# Substitutions in a minibinder against D-ribose pyranase

The target is D-ribose pyranase from Enterobacterales.

Target sequence: MNKGHLLHPEIAHIVTQLGHFETLAIADAGLPIPLGPTRIDLALTQGVPSFRQVSEVVAAAMQIQAAHIAEEIIEHNPQAHQQLLTLIDRLSAEQGQQVEVFYVSHDHFKSLTQQTRAVIRTGECTPYANVIFTAGVTF

Starting binder sequence: QEDWDDATFQRILEALGKYRSPAAYRGILAVLERRLREAGDDEARRRRLERHIAIVRRILEELAQ

In silico complex, binder last:
């Protein structure tokens, strides 16, 4: 547990309850959120909190084995894409296990959010800035 | 899900070049391979995908050293 980094009690509760293979989504401000997952809306205003900020804080509080990302981020949002990959590589190094990256179409990504335990909405207004993290196990 | 033309693919590689994540390149390879399986008899599309695949495979080989 990172001391003092993840202060949001609802997110902390969900992260500690995630079992192996369960998933959590972190979303830009525009992603539609289905009714099944717990909706955690952090958006305050345009860009606040950013996708990067929320992803870094949440990912530091959980073990992650995989990330699903929309293919469209690669071409259409290279900055958010690079920031997310930097985070993923840091997680891989810290865990001693590679976090696998899966690219899916944005439509398929939206379908996968229906299966997540929660969707955390950020204030991010740049396109395709979304990720689904798959919880791993500590070994 | 539109294929990347050569200029777009080059921009993608340039954006990733400072970063050089093996996980990202494996993921991108999987996307390109899926698109190649879907290409049917479109020879120009197939040849472009094969060129892009070869580049990504070379990058992955270099990162594995």
């Amino acid at each position: 547990m990172n001391k003092g980094h993840l202060l949001h009690p609802e997110i902390a509760h969900i992260v500690t309850q995630l079992g192996h293979f369960e998933t959590l989504a972190i979303a830009d401000a525009g992603l539609p959120i289905p009714l099944g997952p717990t909706r955690i809306d952090l958006a305050l205003t345009q860009g606040v909190p950013s996708f990067r900020q929320v992803s870094e804080v949440v990912a530091a509080a959980m073990q992650i084995q995989a990330a699903h990302i929309a293919e469209e981020i690669i071409e259409h949002n290279p900055q958010a894409h690079q920031q997310l990959l930097t985070l993923i590589d840091r997680l891989s190094a810290e865990q001693g296990q590679q976090v696998e990256v899966f690219y899916v179409s944005h439509d398929h990504f939206k379908s996968l959010t229906q299966q997540t335990r929660a969707v955390i909405r950020t204030g991010e207004c740049t396109p395709y800035a979304n990720v689904i993290f798959t919880a791993g196990v500590t070994f | 899900q539109e294929d990347w033309d050569d200029a777009t693919f080059q921009r993608i590689l340039e954006a990733l070049g400072k970063y050089r994540s093996p996980a990202a390149y494996r993921g991108i390879l999987a996307v390109l391979e899926r698109r190649l399986r879907e290409a049917g008899d479109d020879e120009a599309r197939r040849r472009r995908l094969e060129r892009h695949i070869a580049i990504v495979r070379r990058i992955l080989e270099e990162l594995a050293q």

All structures and binding outcomes described here are computed predictions, and none is an experimental measurement.

## 1. Tryptophan 4 to tyrosine

The first variant changes binder tryptophan 4 to tyrosine. In the starting design, which serves as the baseline, this loop residue rests against target Ile74 and Glu75.

Computed binding goes up, and the variant becomes the baseline. Tyr4 hydrogen-bonds to target Glu71, suggesting that a hydroxyl suits this acidic patch. Binder Ser21 also gains contact with target Leu85, and binder Ile28 with target Tyr103. Losses elsewhere include the salt bridge from binder Arg34 to target Glu71, so the improvement probably reflects a net balance.

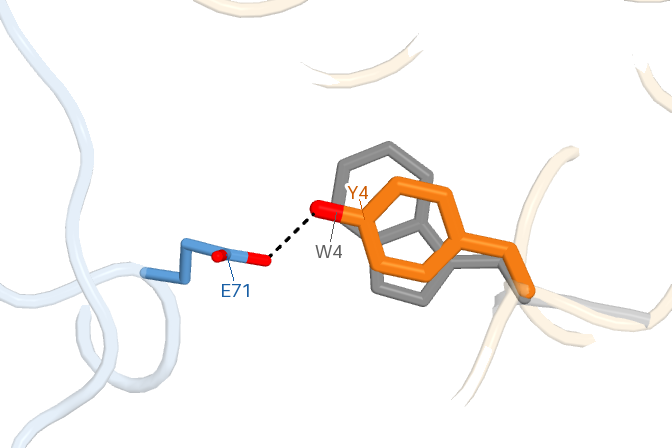
Tryptophan 4 to tyrosine near target Glu71, with the old binder overlaid on the new pose, the old side chain gray, the new one orange and target residues blue. Dashes in these pictures mark polar contacts in a single prediction; the text goes by what most predictions agree on, which may be fewer bonds.

## 2. Glutamine 1 to asparagine and glycine 27 to valine

Two binder substitutions come together: glutamine 1 to asparagine and glycine 27 to valine. Terminal Gln1 contacts target Ser105, while Gly27, in the second helix, grazes target Val101 and Tyr103.

The predicted effect is strongly negative, and no reliable binding arrangement emerges. A branched valine may crowd the place where glycine lets the helix approach the target, but the two substitutions cannot be separated.

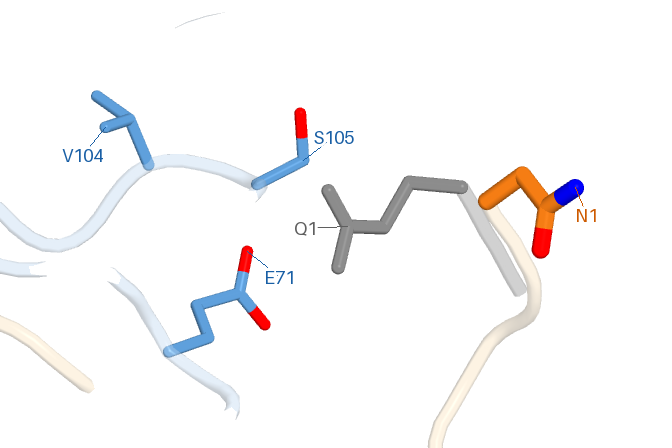
Glutamine 1 to asparagine, overlaid on the baseline pose, with target Glu71, Val104 and Ser105.

## 3. Serine 21 to arginine and arginine 26 to glutamine

This variant changes binder serine 21 to arginine and arginine 26 to glutamine. From the loop between the helices, Ser21 touches target Leu85 and hydrogen-bonds to target Asp89. Binder Arg26, in the second helix, hydrogen-bonds to target Gln98.

Computed binding goes down sharply, leaving the binder's placement uncertain. Arginine could in principle pair with an aspartate, but it may be too long for serine's niche. The shorter side chain at position 26 could also contribute.

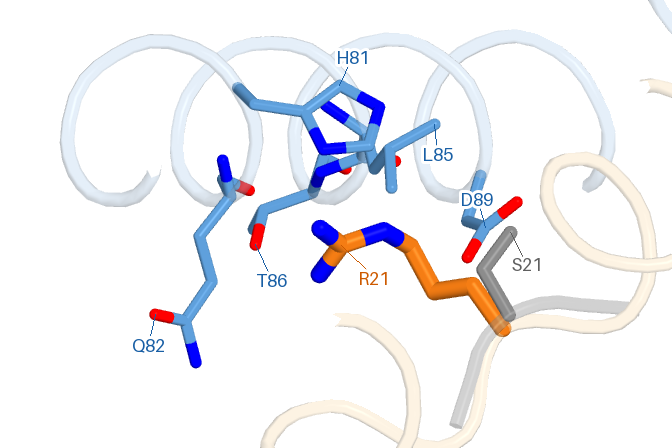
Serine 21 to arginine, overlaid on the baseline pose, with target Gln82, Leu85 and Asp89.

## 4. Alanine 23 to methionine

Early in the binder's second helix, alanine 23 to methionine replaces a small side chain that lies against target Val101.

The substitution has a large negative predicted effect. Met23 meets target Leu85 and Ile88, and the binder shifts. Its first helix gains contacts with target Glu75 and Pro78, but binder Tyr4 loses its hydrogen bond to target Glu71, and binder Tyr19 leaves target Leu85 and Thr86. The new packing apparently fails to repay these losses.

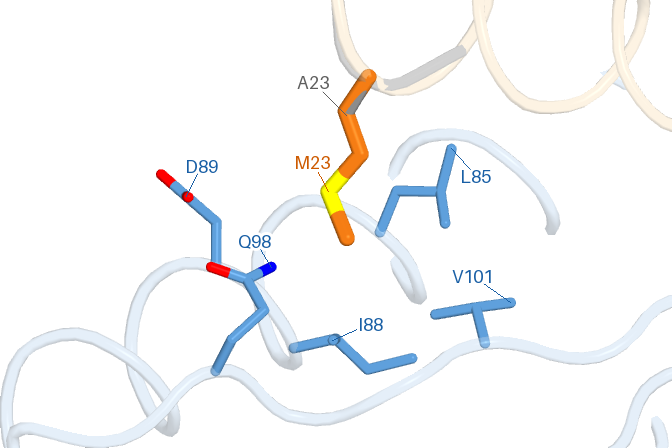
Alanine 23 to methionine, with the old binder overlaid on the new pose, near target Leu85, Ile88 and Val101.

## 5. Arginine 11 to lysine and isoleucine 28 to tyrosine

The binder substitutions are arginine 11 to lysine and isoleucine 28 to tyrosine. Arg11, in the first helix, forms a salt bridge with target Glu75. Binder Ile28, in the second, sits against target Ile74 and Tyr103.

Computed binding goes down by a wide margin, and the complex has no dependable pose. Lysine keeps the positive charge, whereas tyrosine puts a large ring into a hydrophobic contact. Crowding is therefore plausible, although neither substitution is tested alone.

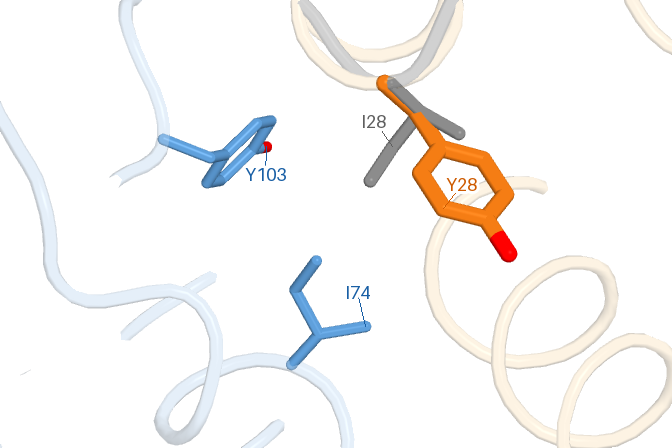
Isoleucine 28 to tyrosine, overlaid on the baseline pose, with target Ile74 and Tyr103.

## 6. Valine 31 to tyrosine

Binder valine 31 to tyrosine enlarges a second-helix residue that contacts target Tyr103.

The predicted effect is heavily negative. The binder adopts a different pose, with Tyr31 against target Glu75 and Pro78. This relocation suggests that the ring does not fit the space valine occupies.

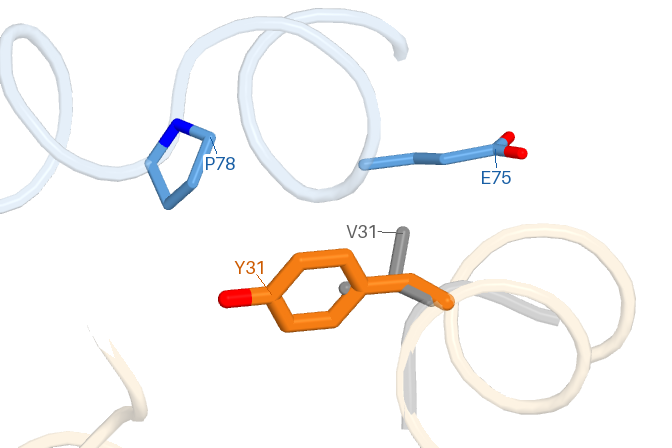
Valine 31 to tyrosine, with the old binder overlaid on the new pose, near target Glu75 and Pro78.

## 7. Tyrosine 19 to tryptophan

The substitution is tyrosine 19 to tryptophan, at the end of the binder's first helix. Tyr19 lies along target Gln82, Leu85, Thr86 and Asp89, and hydrogen-bonds to that aspartate.

Computed binding goes down steeply, with no well-defined placement. Tryptophan is wider and lacks the hydroxyl, so it may disturb both the fit along the target helix and the hydrogen bond.

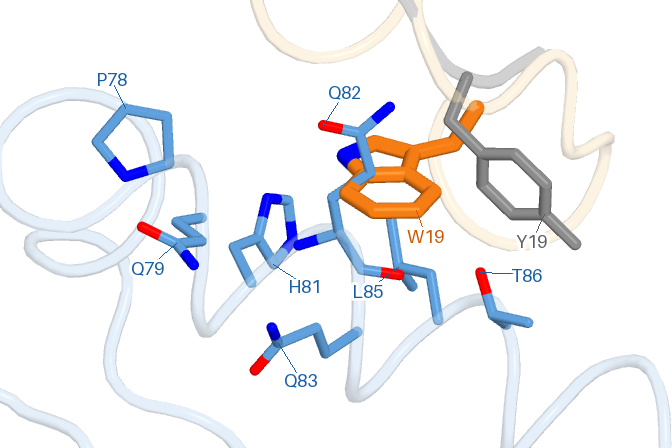
Tyrosine 19 to tryptophan, overlaid on the baseline pose, with target Gln82, Leu85 and Thr86.

## 8. Arginine 26 to serine

Binder arginine 26 to serine shortens the side chain that hydrogen-bonds to target Gln98.

Here the predicted effect is negative. Ser26 only brushes target Gln98, and binder Tyr19 loses its hydrogen bond to target Asp89. Arginine's reach seems useful in this pose, consistent with variant 3, which also shortens it.

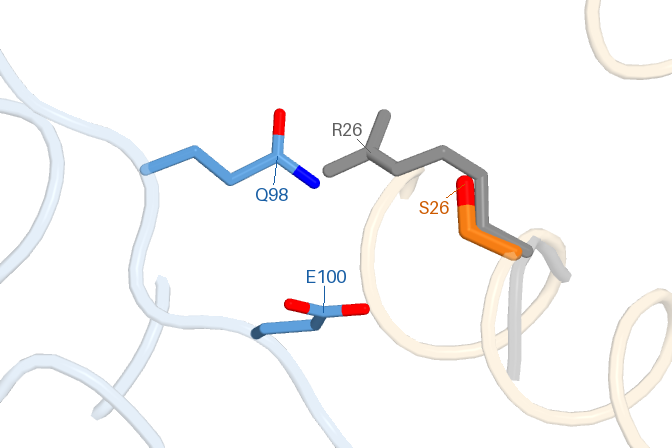
Arginine 26 to serine, with target Gln98 and Glu100.

## 9. Alanine 15 to valine

In the binder's first helix, alanine 15 to valine alters a residue in faint contact with target Ile74.

A large fall in computed binding follows, and the pose is unresolved. Valine may be too bulky for the gap, and it favors helices less than alanine does. The faint original contact does not settle the cause.

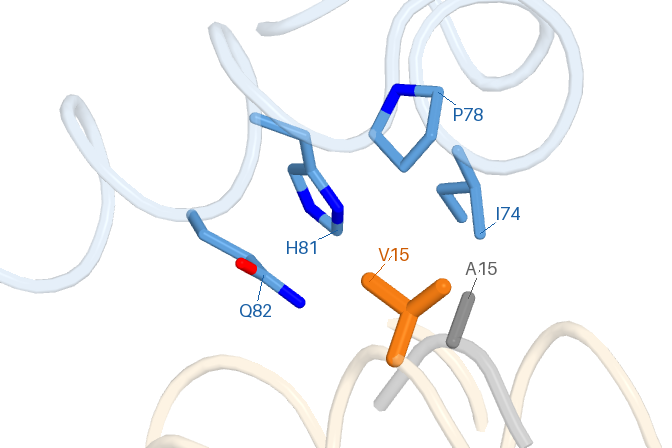
Alanine 15 to valine, with target Ile74, Pro78, His81 and Gln82.

## 10. Glutamine 1 to alanine and leucine 16 to tyrosine

This variant combines binder glutamine 1 to alanine with leucine 16 to tyrosine. Gln1 contacts target Ser105. Binder Leu16, in the first helix, makes only glancing contact with target Ile74, His81 and Tyr103.

Computed binding goes up substantially, and both substitutions enter the baseline. Ala1 merely skims target Glu71 and Glu72. Binder Tyr16 nestles against target Ile74, Pro78 and His81, hydrogen-bonding to His81 and the Ile74 backbone.

The pose shifts, bringing binder Thr8 and Ile12 onto target Glu75 and binder Ala15 onto target Pro78. Binder Tyr4 loses its hydrogen bond to target Glu71, and binder Tyr19 leaves target Leu85 and Thr86. Variant 4 makes the same exchanges, so they alone are unlikely to explain the gain. Tyr16 plausibly anchors the new pose, though this pair cannot apportion the credit.

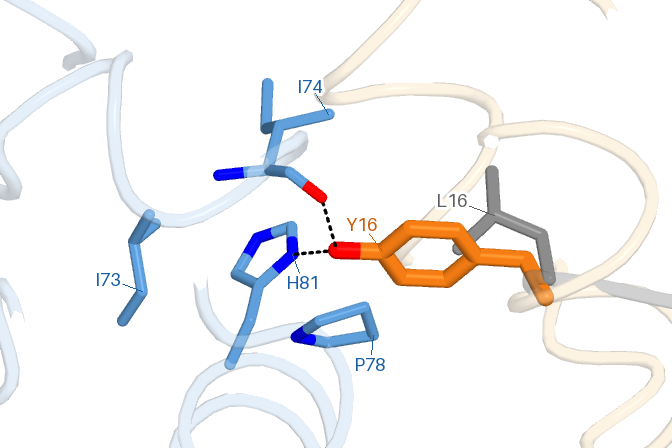
Leucine 16 to tyrosine, with the old binder overlaid on the new pose, near target Ile74, Pro78 and His81.

## 11. Tyrosine 16 to alanine

Binder tyrosine 16 to alanine removes the side chain that contacts target Ile74, Pro78 and His81.

The predicted effect is strongly negative, and the binder has no convincing pose. Since Ala1 is retained, the baseline appears to depend on Tyr16, whether through its ring, its hydroxyl or both.

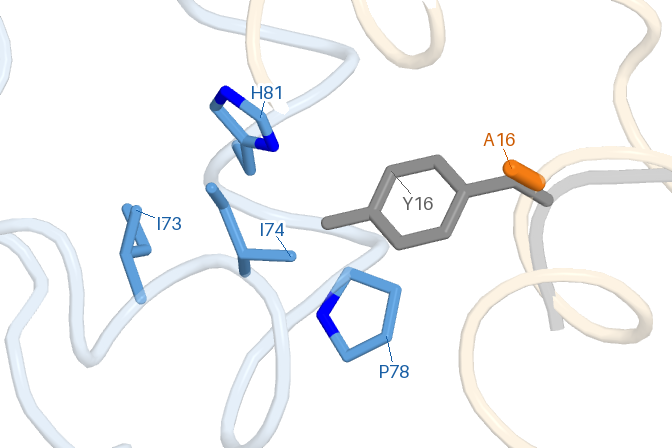
Tyrosine 16 to alanine, overlaid on the baseline pose, with target Ile74, Pro78 and His81.

## 12. Tyrosine 16 to phenylalanine

Binder tyrosine 16 to phenylalanine removes only the hydroxyl from the residue that hydrogen-bonds to target His81 and the Ile74 backbone.

Computed binding goes down markedly. Phe16 still touches target Ile74 and His81, but the hydrogen bonds disappear and the pose shifts. Binder Ala15 and Tyr19 leave target Pro78, and binder Ser21 switches its hydrogen bond from target Gln82 to Asp89. The hydroxyl thus seems to hold the helix in register, which ring packing alone does not achieve.

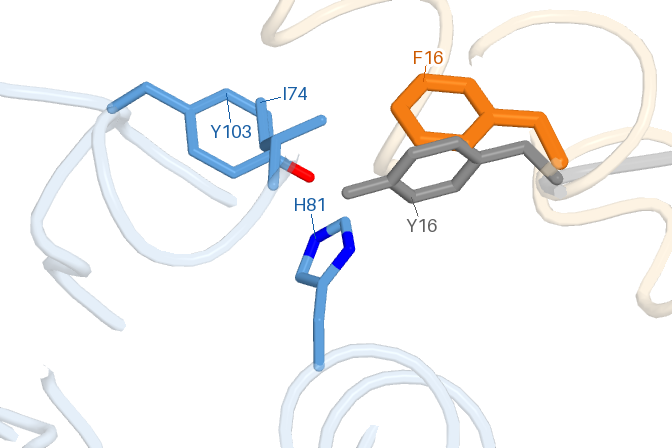
Tyrosine 16 to phenylalanine, with the old binder overlaid on the new pose, near target Ile74, His81 and Tyr103.

## 13. Threonine 8 to histidine and valine 31 to tyrosine

The binder receives threonine 8 to histidine and valine 31 to tyrosine. Thr8, in the first helix, contacts target Glu75, while binder Val31 rests on target Glu71, Ile74 and Tyr103.

Together they have a large negative predicted effect. In a different pose, binder His8 hydrogen-bonds to target Gln82 and Thr86 and touches Leu85, while binder Tyr31 meets target Glu75. The repositioning echoes variant 6 and again suggests limited room at position 31. The histidine's own effect is unknown.

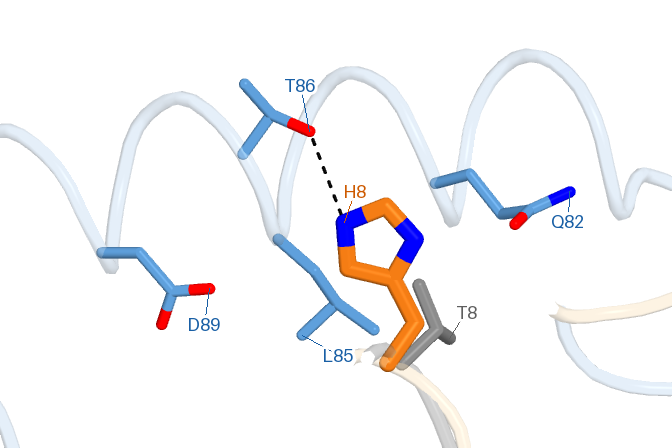
Threonine 8 to histidine, with the old binder overlaid on the new pose, near target Gln82, Leu85 and Thr86.

## 14. Tyrosine 16 to methionine and arginine 34 to glutamate

This variant pairs binder tyrosine 16 to methionine with arginine 34 to glutamate. Tyr16 occupies the site formed by target Ile74, Pro78 and His81. Binder Arg34, in the second helix, forms a salt bridge with target Glu71 and hydrogen-bonds to the target Tyr103 backbone.

Computed binding goes down greatly. Binder Met16 touches only target His81, binder Glu34 makes no stable contact, and the pose shifts away from target Pro78. Either substitution could be responsible: methionine lacks the hydroxyl, and glutamate is likely to be repelled by target Glu71.

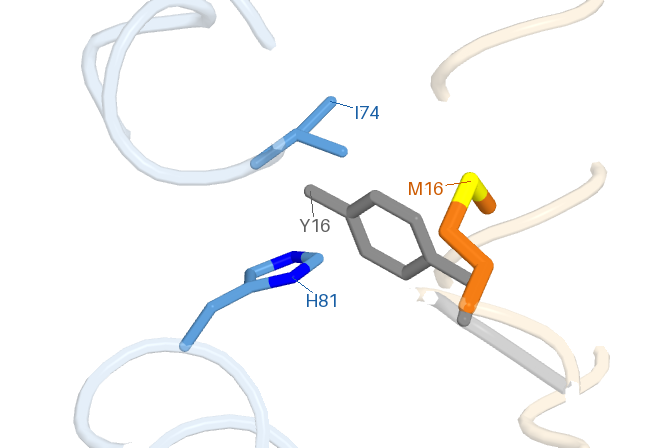
Tyrosine 16 to methionine, with the old binder overlaid on the new pose, near target Ile74 and His81.

## 15. Alanine 15 to glycine and glycine 27 to glutamate

The binder substitutions are alanine 15 to glycine and glycine 27 to glutamate. Ala15 rests on target Pro78, and binder Gly27 lightly touches target Ile74 and Tyr103.

The predicted effect is sharply negative. The binder sits differently, with Gly15 grazing target Gln82 and binder Glu27 against target Tyr103. Glycine may loosen the first helix, and glutamate brings bulk and charge to a largely nonpolar patch, but their contributions remain unseparated.

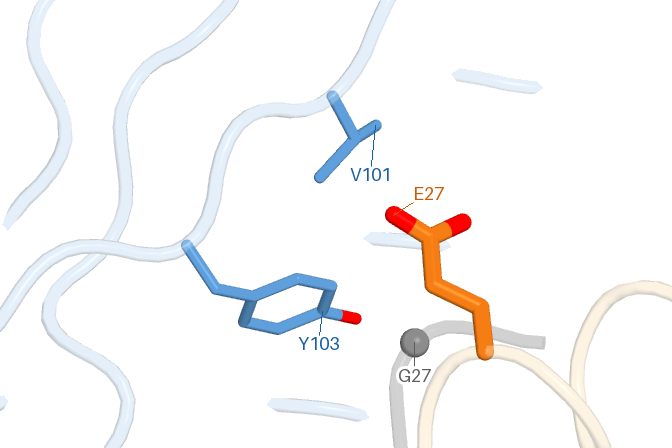
Glycine 27 to glutamate, with target Val101 and Tyr103.

## 16. Alanine 23 to leucine

Binder alanine 23 to leucine enlarges a side chain that, in the current baseline, contacts target Leu85.

Computed binding is essentially unchanged, and the baseline keeps alanine. Leu23 touches the same target residue, so its extra bulk appears tolerated but unproductive. Methionine in variant 4 is a different side chain on a different baseline, so its result need not imply a general size limit.

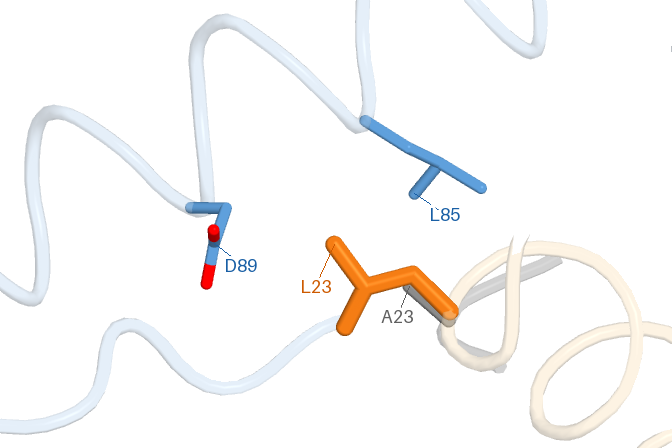
Alanine 23 to leucine, with target Leu85 and Asp89.

## What the predictions favor

The best design is variant 10, which carries glutamine 1 to alanine, tryptophan 4 to tyrosine and leucine 16 to tyrosine. Its computed binding is far above that of the starting design, and its interface is predicted with confidence.

Final binder sequence: AEDYDDATFQRILEAYGKYRSPAAYRGILAVLERRLREAGDDEARRRRLERHIAIVRRILEELAQ

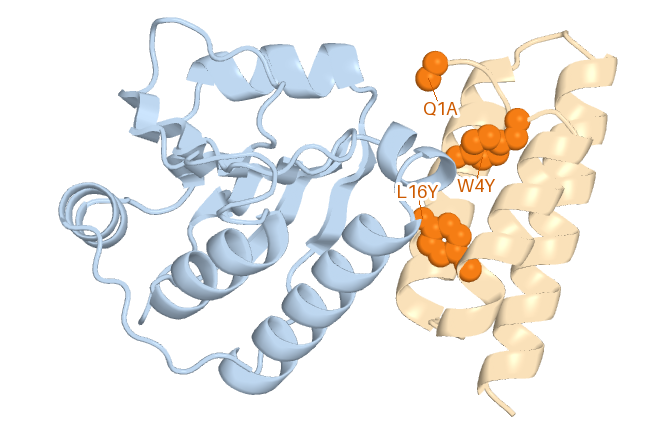
The final complex, with the target pale blue, the binder pale orange and the side chains that differ from the start as orange spheres.

The predictions most clearly favor tyrosine at binder position 16, with its ring against target Ile74, Pro78 and His81 and its hydroxyl available for hydrogen bonding. Around it, binder Thr8, Ile12, Ala15 and Tyr19 follow the target surface from Ile74 and Glu75 to Gln82, where binder Ser21 adds a hydrogen bond. Binder Ala1 and Tyr4 are not among the main final contacts.

On the binder's second helix, the favored arrangement has compact hydrophobic residues at positions 28 and 31 covering target Ile74, with Val31 also reaching target Tyr103. Alanine or leucine serves at position 23, beside target Leu85. Binder Arg34 and Arg35 supply positive charge opposite target Glu71.

The predictions argue against losing the hydroxyl at binder position 16 and against a large ring at 31. In the earlier pose, they also disfavor valine at 15, tryptophan at 19, methionine at 23 and serine at 26. Arginine at 21, added bulk at 27 or 28 and negative charge at 34 warrant caution, although that evidence comes only from paired substitutions.